User: A methionine on a strand of my target, a DUF5753 domain-containing protein from Burkholderia, meets all three heavy-chain CDRs of an antibody Fv. How is the rest of the site covered?

Target: MNSSRQEGARVMRNQLIERSANLISGNNSDALGVALREFFPGLKHAFVINWIPDQSEDIYWVLVDPTSIAQIEIARGEDAKFYLPKLQMVELASYQNKRHSRDVREKLAMALELIKSLP

Starting Fv: VH: EVQLVESGAEVKKPGSSVKVSCKASGDTSKYYTISWVRQAPGQGLEWMGGILVRFGAANYAQKFQGRVTITADESTSTAYMELSSLRSEDTAVYYCARDDLNTDKFIGMYAAMDVWGQGTTVTVSS VL: QSALTQPASVSGSLGQSVTISCTGSSSDFARRLYVSWYQQHPGKAPNLMIYDTDRPSGVSNRFSGSKSGNTASLTISGLQAEDEADYYCSSVTRKRRLVFGGGTKLTVL

Predicted structure:
């Protein structure tokens, strides 16, 4: 592994850890964090592995335990006044059987290492 | 096909506690909630709280906060509801009900209770 | 008390249609109300008839759900004697708390 790859992996790992801590910490300005804490009281880790912005909503895929991905839809703008956040649960094995970009696969692999190694 | 089987009827004295179990059997999905809904004689349905079984994450109706504890054991597919400091007005049928989170359409956690237990009668009398 | 308001009773004749309303306050719910409907016969557990506007597998197509603003409606067409029951709407408030309406007794004449 060359030093450029080692640095890229270290940056991705730190970003995942920092975002997870922010999502869990009770910061009420982040709609995803609010939704995660309401859906999963006492959640220890929340690794965002994919995010698809759309005109009317943001769609997140979040690793919440070693075998479970939460798919969370959050309405944007004025639609946020109409629609509550939505949750769909996806088994990790089912998620891994689908085609994903290299970025998503690398994030998932790193998130899986982190969730198994952290308390 | 999923079935919910509740523990048997209970007769309790005021001031005591009751713990009702709800065992899910059959082709249970991995991700589901169990709600507890009670119905006093001649009254409507009243949601007490629920739990996301896999994660042990419970939510409670405000009326019951502090008196109800809802727990789950994923390994046995069993949820429990414990109501403390019982009074005569707690005399009711206590139902458990499931909401499957693997569906394509989801309008809110606990919102689509598609399988119900048979109900557990709890009678509180001196 | 319940943040969802239903009429206490409705009636209809065999073969006709009836509609049961369920109205939520904007202060307790998202502006577009998402409602589920349950049927309960005496002495039995409730049965899910409608979630939002969709019908679960095995529920007769005589049952339909609709919504407009903060009001949801259950419509039962082609009334049959076995439709005589109590009907409850439910919705999830913010912070994932479920509430039931007060219930509607349907009498089939």
């Amino acid at each position: 592994m060359n030093s450029s790859r080692q640095e890229g992996a270290r940056v991705m790992r730190n970003q995942l850890i920092e975002r997870s801590a922010n999502l869990i910490s009770g910061n009420n300005s982040d709609a995803l964090g609010v939704a995660l804490r309401e859906f999963f009281p006492g959640l220890k880790h929340a690794f965002v592995i994919n995010w698809i912005p759309d005109q009317s909503e943001d769609i997140y895929w979040v690793l919440v335990d070693p075998t479970s991905i939460a798919q969370i839809e959050i309405a944007r703008g004025e639609d946020a006044k109409f629609y509550l956040p939505k949750l769909q649960m996806v088994e990790l094995a089912s998620y891994q059987n689908k085609r994903h970009s290299r970025d998503v696969r690398e994030k998932l692999a790193m998130a899986l290492e982190l969730i198994k190694s952290l308390p | 096909e999923v079935q919910l089987v509740e523990s048997g009827a209970e007769v309790k004295k005021p001031g005591s506690s009751v713990k009702v179990s709800c065992k899910a059997s059959g082709d249970t999905s991995k991700y589901y909630t169990i709600s507890w809904v009670r119905q006093a004689p001649g009254q409507g349905l009243e949601w007490m709280g629920g739990i996301l079984v896999r994660f042990g994450a419970a939510n409670y109706a405000q009326k019951f906060q502090g008196r109800v504890t809802i727990t789950a054991d994923e390994s046995t597919s069993t949820a429990y509801m414990e109501l403390s400091s019982l009074r005569s007005e707690d005399t009711a049928v206590y139902y458990c009900a499931r909401d499957d989170l693997n569906t394509d359409k989801f309008i809110g956690m606990y919102a689509a209770m598609d399988v119900w237990g048979q109900g557990t009668t709890v009678t509180v009398s001196s | 008390q319940s943040a969802l308001t239903q009429p206490a009773s409705v009636s209809g004749s065999l073969g006709q249609s009836v509609t049961i309303s369920c109205t939520g306050s904007s202060s307790d719910f998202a502006r577009r109300l998402y409602v589920s409907w349950y049927q309960q016969h005496p002495g039995k557990a409730p049965n899910l008839m409608i979630y939002d506007t969709d019908r679960p597998s095995g529920v007769s197509n005589r049952f339909s759900g609709s919504k407009s603003g903060n009001t949801a409606s259950l419509t039962i067409s082609g009334l049959q004697a076995e439709d005589e029951a109590d009907y409850y709407c439910s919705s999830v408030t913010r912070k994932r708390r479920l509430v039931f309406g007060g219930g509607t007794k349907l009498t089939v004449l």

Advisor: That residue is Met89, numbering sequentially along each chain rather than by an antibody scheme. The heavy chain also covers the neighbouring strands and target Phe39 to Pro41, while the light chain reaches target Glu38, Phe82 and Tyr83. All structures and outcomes here are computed, and none has been checked by experiment.

User: What does heavy Y31W/A57I do?

Advisor: Heavy Tyr31, in CDR-H1, hydrogen-bonds to target Ser68 and the Thr67 backbone, and lies against Ser68, Met89, Val90 and Glu91. Heavy Ala57, in CDR-H2, touches target Pro41. The mutant comes out behind in the prediction. Tryptophan keeps Ser68 and Met89 and adds Val64, but loses Thr67, Val90 and Glu91; isoleucine adds Phe40. The lost tyrosine contacts may outweigh these gains, though either mutation could be responsible.

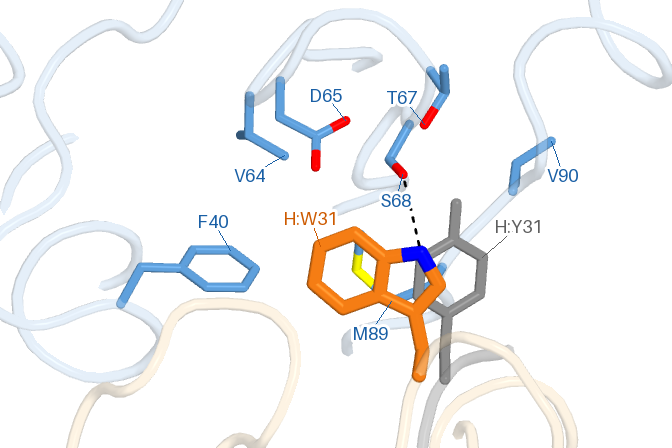
Heavy Y31W near target Val64, Thr67, Ser68 and Met89, with the old side chain gray, the new one orange and target residues blue. These views use one predicted model apiece and draw its polar contacts as dashes; the text follows the consensus of the predictions, so the two can differ.

User: And heavy Y31L alone?

Advisor: Leucine replaces the ring that spans target Thr67, Ser68 and the Met89 strand. Predicted binding is greatly reduced, and no reliable bound arrangement emerges. Leucine is neither aromatic nor able to hydrogen-bond through its side chain, so hydrophobicity alone seems insufficient here.

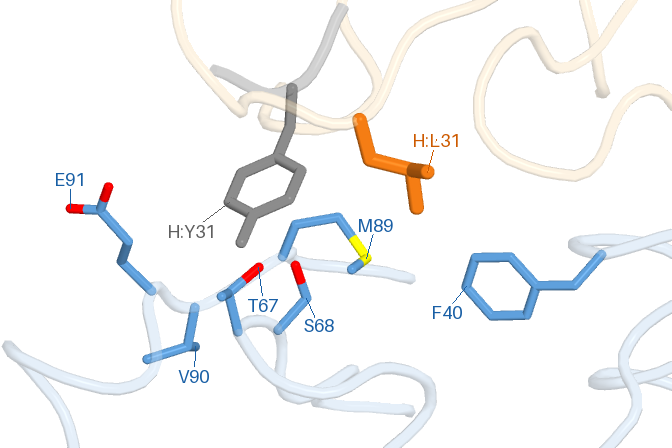
Heavy Y31L with target Thr67, Ser68, Met89 and Glu91.

User: What about light Y34H?

Advisor: Light Tyr34, in CDR-L1, rests against target Tyr83. Predicted binding is essentially unchanged, so the starting Fv remains the parent sequence. Histidine only grazes Tyr83, suggesting that this contact contributes little.

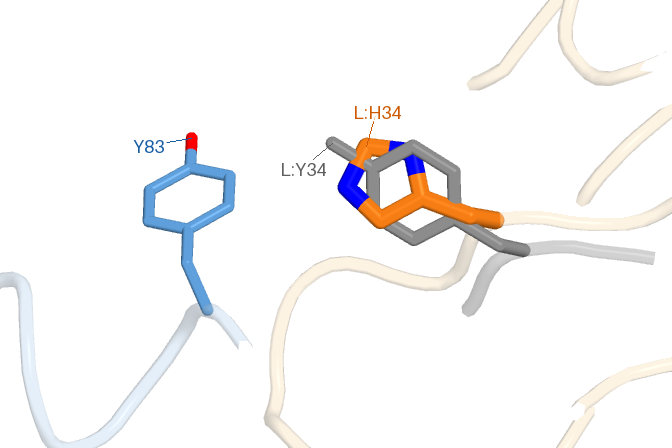
Light Y34H beside target Tyr83.

User: How does heavy Y31H/N102I fare?

Advisor: Alongside Tyr31 and its hydrogen bonds, this changes CDR-H3 Asn102, which just brushes target Gln88 and Met89. The predicted effect is negative. Histidine holds Ser68 and Met89 but not Thr67, Val90 or Glu91, and isoleucine settles against Met89. Heavy Arg54 also loses its bond to target Ser68. The smaller ring plausibly lacks reach, although the pair does not isolate it.

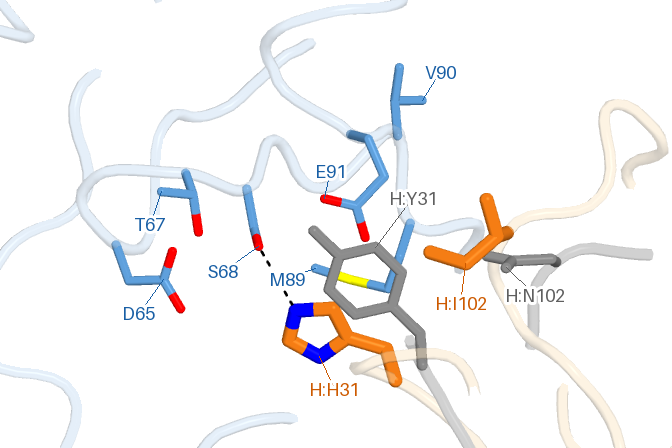
Heavy Y31H/N102I with target Thr67, Ser68, Met89 and Glu91.

User: What happens with heavy G108L/light R32I?

Advisor: Heavy Gly108, in CDR-H3, has no consistent partner. Light Arg32, in CDR-L1, lies against target Phe82 and Tyr83 and hydrogen-bonds to the latter. This mutant is a better predicted binder and becomes the parent sequence. Leucine reaches target Leu84 and Lys86, while isoleucine keeps both aromatic neighbours without the hydrogen bond. Heavy Leu101 also gains target Leu87, and heavy Phe106 gains Ile59 and Ile72. Broader nonpolar contact probably helps, but neither mutation can take the credit alone.

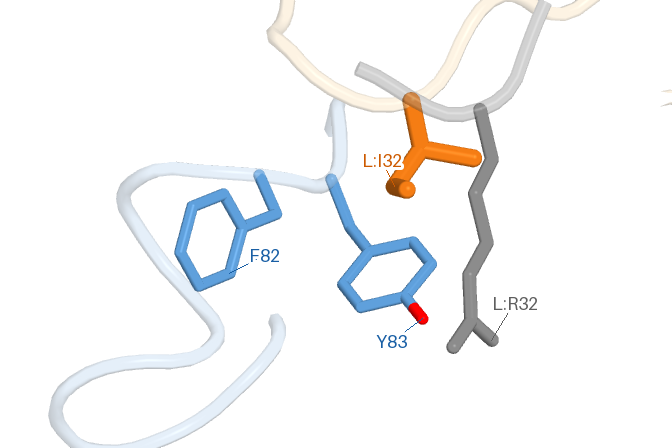
Light R32I beside target Phe82 and Tyr83.

User: On that parent sequence, what does heavy Y31H do by itself?

Advisor: Tyr31 still links target Thr67 and Ser68 with the Met89 strand. Replacing it is predicted to be harmful. Histidine hydrogen-bonds to Ser68 and Glu91 and touches Met89, but misses the Thr67 backbone and Val90. A new polar contact apparently cannot make up for tyrosine's fuller fit.

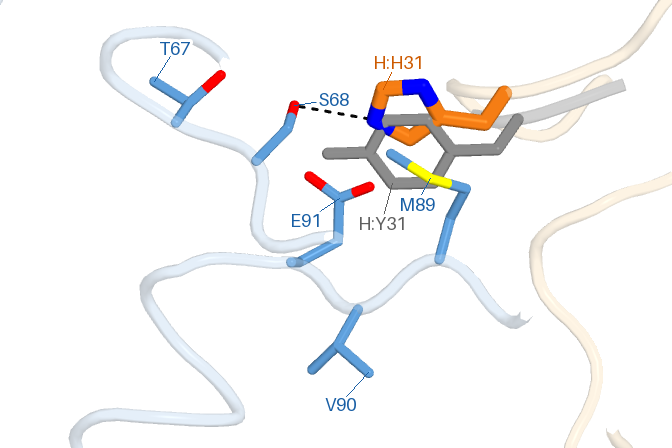
Heavy Y31H with target Thr67, Ser68, Met89, Val90 and Glu91.

User: And heavy N59S?

Advisor: Heavy Asn59, in CDR-H2, skims target Glu38 and Pro41. The mutation is predicted to be harmless, with no gain, and is not kept. The shorter serine makes no lasting contact, and there was probably little to lose.

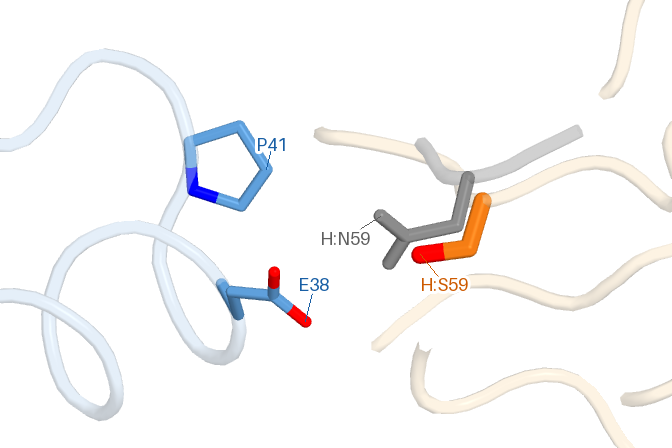
Heavy N59S near target Glu38 and Pro41.

User: What about heavy Y31K/D104N?

Advisor: This exchanges the tyrosine over target Ser68 and Met89, plus CDR-H3 Asp104, which hardly reaches target Gln88. The mutant comes out far behind in the prediction. Its placement is too uncertain to describe contacts. A flexible, charged lysine seems a poor substitute for the ring, though D104N may contribute.

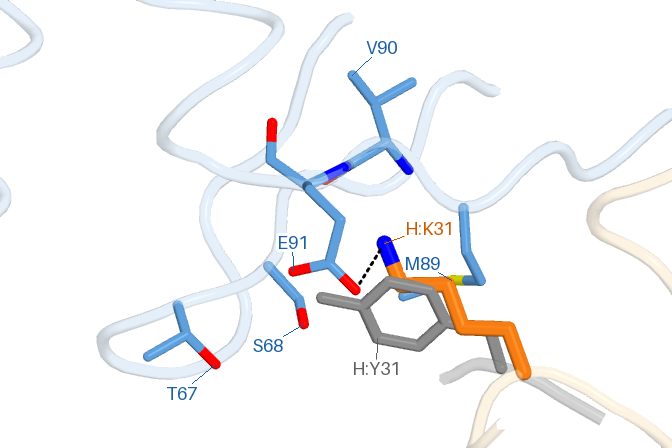
Heavy Y31K with target Thr67, Ser68, Met89 and Glu91.

User: How about heavy Y31N/I107F?

Advisor: Tyr31 has its usual partners around target Ser68 and Met89, and CDR-H3 Ile107 pairs backbone to backbone with target Leu87. The predicted effect is strongly negative. Phenylalanine preserves that backbone bond, while asparagine retains only a Ser68 hydrogen bond and contact with Met89. Heavy Phe55, Leu101 and Phe106 lose target Met89, Leu87 and Ile59, respectively. The missing tyrosine ring is a likely cause, but the bulkier residue 107 could also matter.

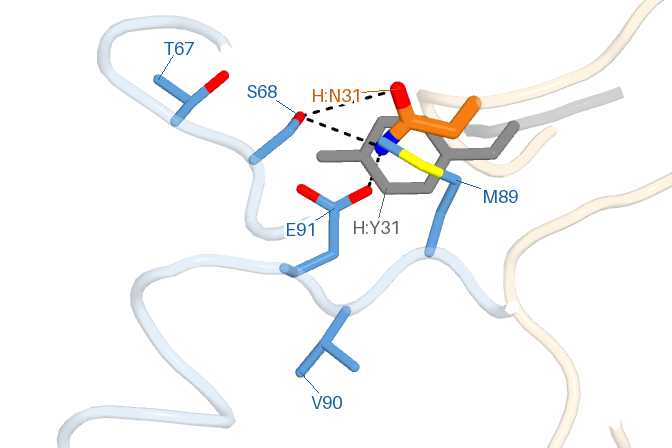
Heavy Y31N among target Thr67, Ser68, Met89 and Val90.

User: What does heavy L101D do?

Advisor: Heavy Leu101, in CDR-H3, sits against target Leu87 and Met89 and shares a backbone hydrogen bond with Met89. Predicted binding is reduced. Aspartate hydrogen-bonds to the Met89 backbone, but the nonpolar contacts disappear, as does the bond from heavy Thr103 to target Gln88. A carboxylate is costly to strip of water, which probably makes it ill suited to this patch.

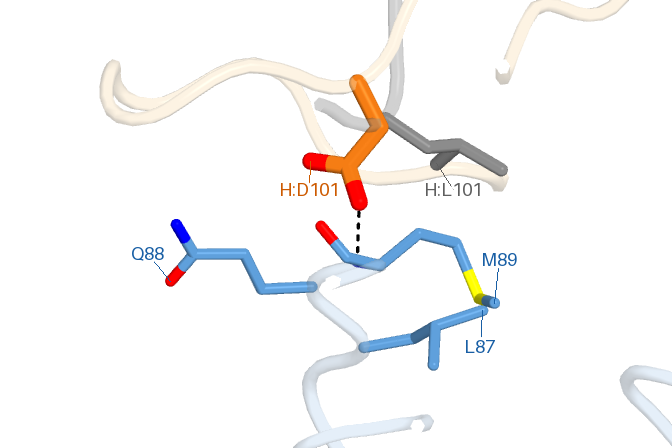
Heavy L101D beside target Leu87, Gln88 and Met89.

User: And heavy L52V/light I32M?

Advisor: Heavy Leu52, in CDR-H2, contacts target Phe40, and light Ile32 contacts target Phe82 and Tyr83. The mutant comes out about level in the prediction, so the parent sequence stays. Valine merely brushes Phe39 and methionine finds no stable partner, but light Leu33 takes over Phe82 and Tyr83. That rearrangement may offset the losses.

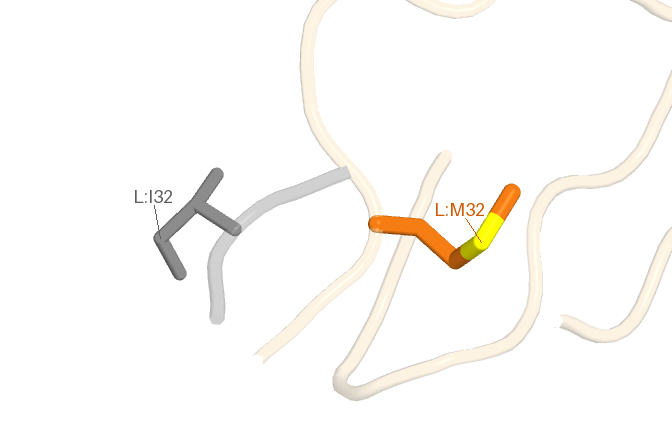
Light I32M, with the old binder overlaid on the new pose and no target residue near enough to draw.

User: What happens with heavy F106N?

Advisor: Heavy Phe106, in CDR-H3, lies across target Ile59, Gln71, Ile72, Glu73, Lys86, Leu87 and Gln88. The mutant is a poorer predicted binder. Asparagine hydrogen-bonds to Glu73 and touches Lys86, leaving the rest. Although several of these target residues are polar, their carbon stems likely suit a broad ring better than a small amide.

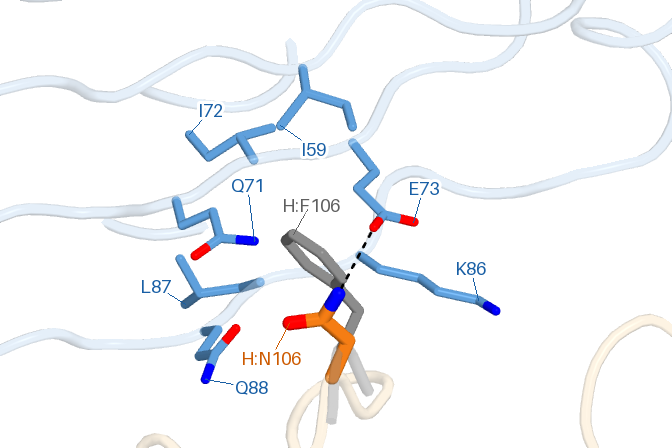
Heavy F106N with target Ile59, Ile72, Glu73, Lys86 and Leu87.

User: What about light A30G?

Advisor: In the parent sequence, this CDR-L1 alanine touches target Leu84. Predicted binding is about the same, and alanine stays. Glycine makes only glancing contact with Phe82, while light Arg94 gains a hydrogen bond to the target Lys81 backbone. The methyl group appears dispensable.

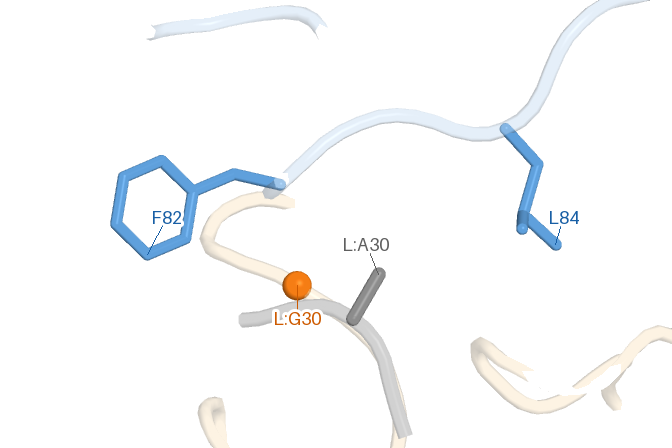
Light A30G near target Phe82 and Leu84.

User: How does heavy Y31T/L101N fare?

Advisor: Both original residues contact target Met89, Tyr31 alongside Ser68 and Leu101 alongside Leu87. The pair is predicted to be very harmful, and the modelled complex is too unsettled to read. Putting smaller polar residues at both positions probably removes much of the cover around Met89, though their shares cannot be separated.

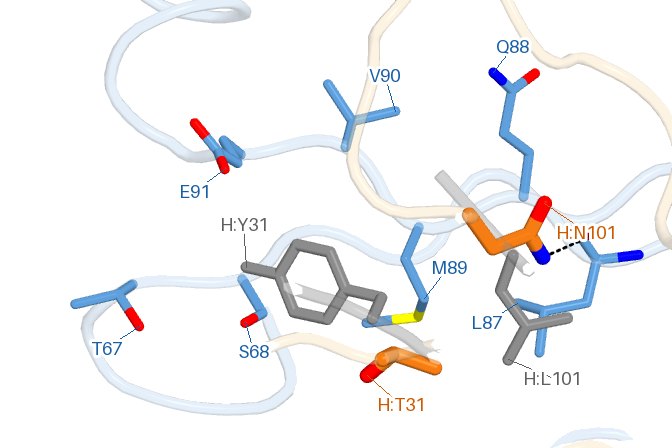
Heavy Y31T/L101N with target Thr67, Ser68 and Leu87 through Glu91.

User: And heavy Y31K/light Y34I?

Advisor: Heavy Tyr31 bridges target Thr67 and the Met89 strand, while light Tyr34 now touches target Tyr83 and Lys86. This is a much poorer predicted binder. Lysine lies along Ser68 and Met89 and forms a salt bridge with Glu91, but loses Thr67 and Val90; isoleucine scarcely meets Lys86. Heavy Arg54 and Phe55 also let go of target Ser68 and Met89, respectively. The salt bridge seemingly cannot repay the combined losses.

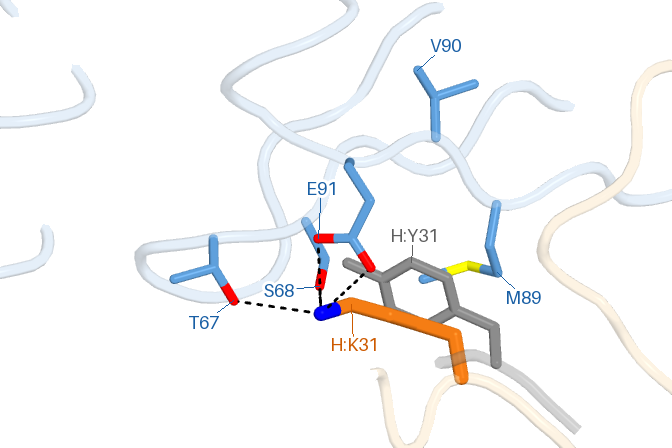
Heavy Y31K beside target Ser68, Met89, Val90 and Glu91.

User: What does light R96V do?

Advisor: Light Arg96, in CDR-L3, contacts target Glu38, Phe39 and Pro85, with a salt bridge to Glu38 and a hydrogen bond to the Pro85 backbone. Predicted binding is improved, and this mutant becomes the parent sequence. Valine stays against Glu38 and Phe39 without either polar bond. Heavy Asn59 gains a hydrogen bond to the Glu38 backbone and light Ala30 reaches target Tyr83, although light Arg31 nears the like-charged target Lys81. A compact side chain may let the loops settle better, but the contacts do not fully explain the gain.

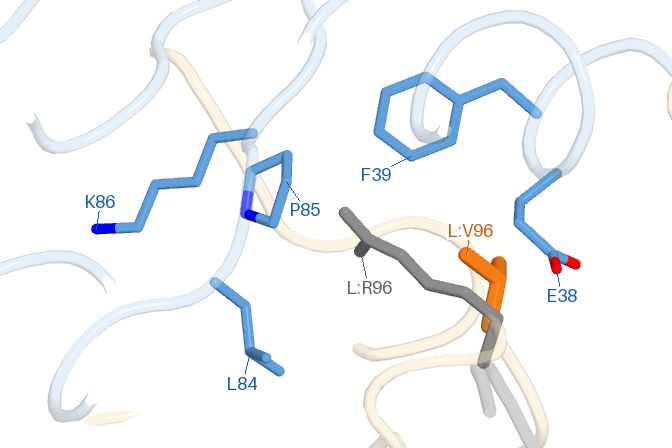
Light R96V with target Glu38, Phe39 and Pro85.

User: How about heavy L108Q?

Advisor: Heavy Leu108 rests on target Leu84 and Lys86. The predicted effect is roughly neutral, so leucine is retained. Glutamine only skims Leu84, Pro85 and Lys86, and light Ala30 and Arg31 lose some target contacts. Close nonpolar contact at heavy position 108 therefore seems optional in this background.

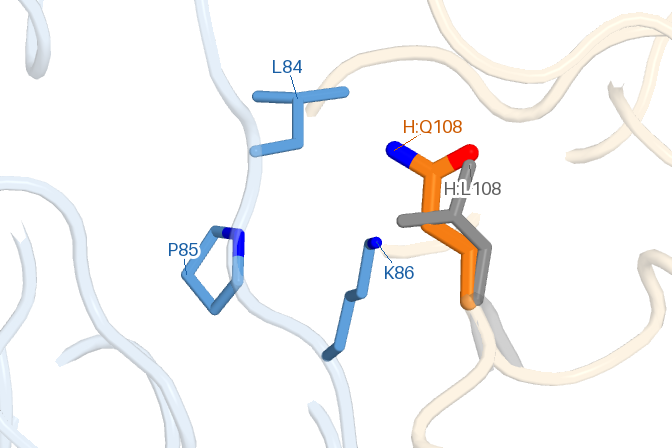
Heavy L108Q near target Leu84, Pro85 and Lys86.

User: Which sequence ranks highest overall?

Advisor: The one carrying heavy G108L and light R32I/R96V. It comes out far ahead of the start in the prediction, with a confidently modelled interface.

Final Fv: VH: EVQLVESGAEVKKPGSSVKVSCKASGDTSKYYTISWVRQAPGQGLEWMGGILVRFGAANYAQKFQGRVTITADESTSTAYMELSSLRSEDTAVYYCARDDLNTDKFILMYAAMDVWGQGTTVTVSS VL: QSALTQPASVSGSLGQSVTISCTGSSSDFARILYVSWYQQHPGKAPNLMIYDTDRPSGVSNRFSGSKSGNTASLTISGLQAEDEADYYCSSVTRKVRLVFGGGTKLTVL

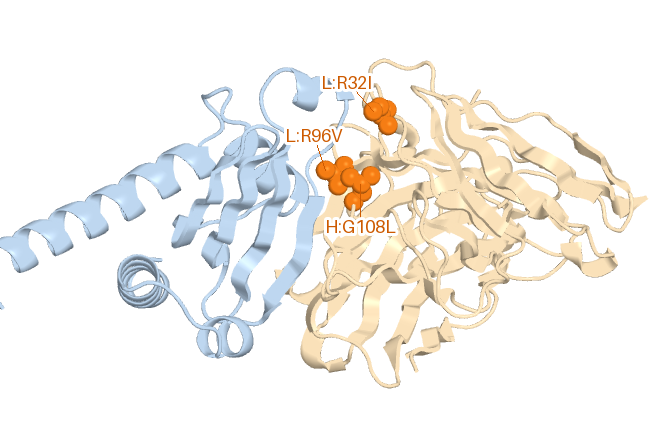
The whole final complex, with the target pale blue, the binder pale orange and side chains that differ from the start as orange spheres.

User: So what does this target want from a binder?

Advisor: The predictions favor aromatic and nonpolar heavy-chain side chains over the target's strands. At heavy 31 they favor tyrosine, which covers Met89 to Glu91 while hydrogen-bonding to Thr67 and Ser68; every mutant replacing it falls behind, alone or paired. They also favor a nonpolar residue such as leucine at heavy 101, against Met89, and a broad ring at heavy 106, across Ile59, Ile72 and Leu87. Heavy Arg54, salt-bridged to target Asp65, and heavy Phe55, against Phe40 and Met89, support the modelled interface, though neither is varied.

Around that core, the favored design has valine at light 96 beside target Phe39, with isoleucine at light 32 and leucine at heavy 108, which help as a pair but appear replaceable. Light 30 and 34 and heavy 52 and 59 tolerate the modest changes described. The thing to avoid, by these predictions, is trading the close fit of heavy Tyr31, Leu101 or Phe106 for a small polar or charged side chain, even one that offers a new hydrogen bond or salt bridge.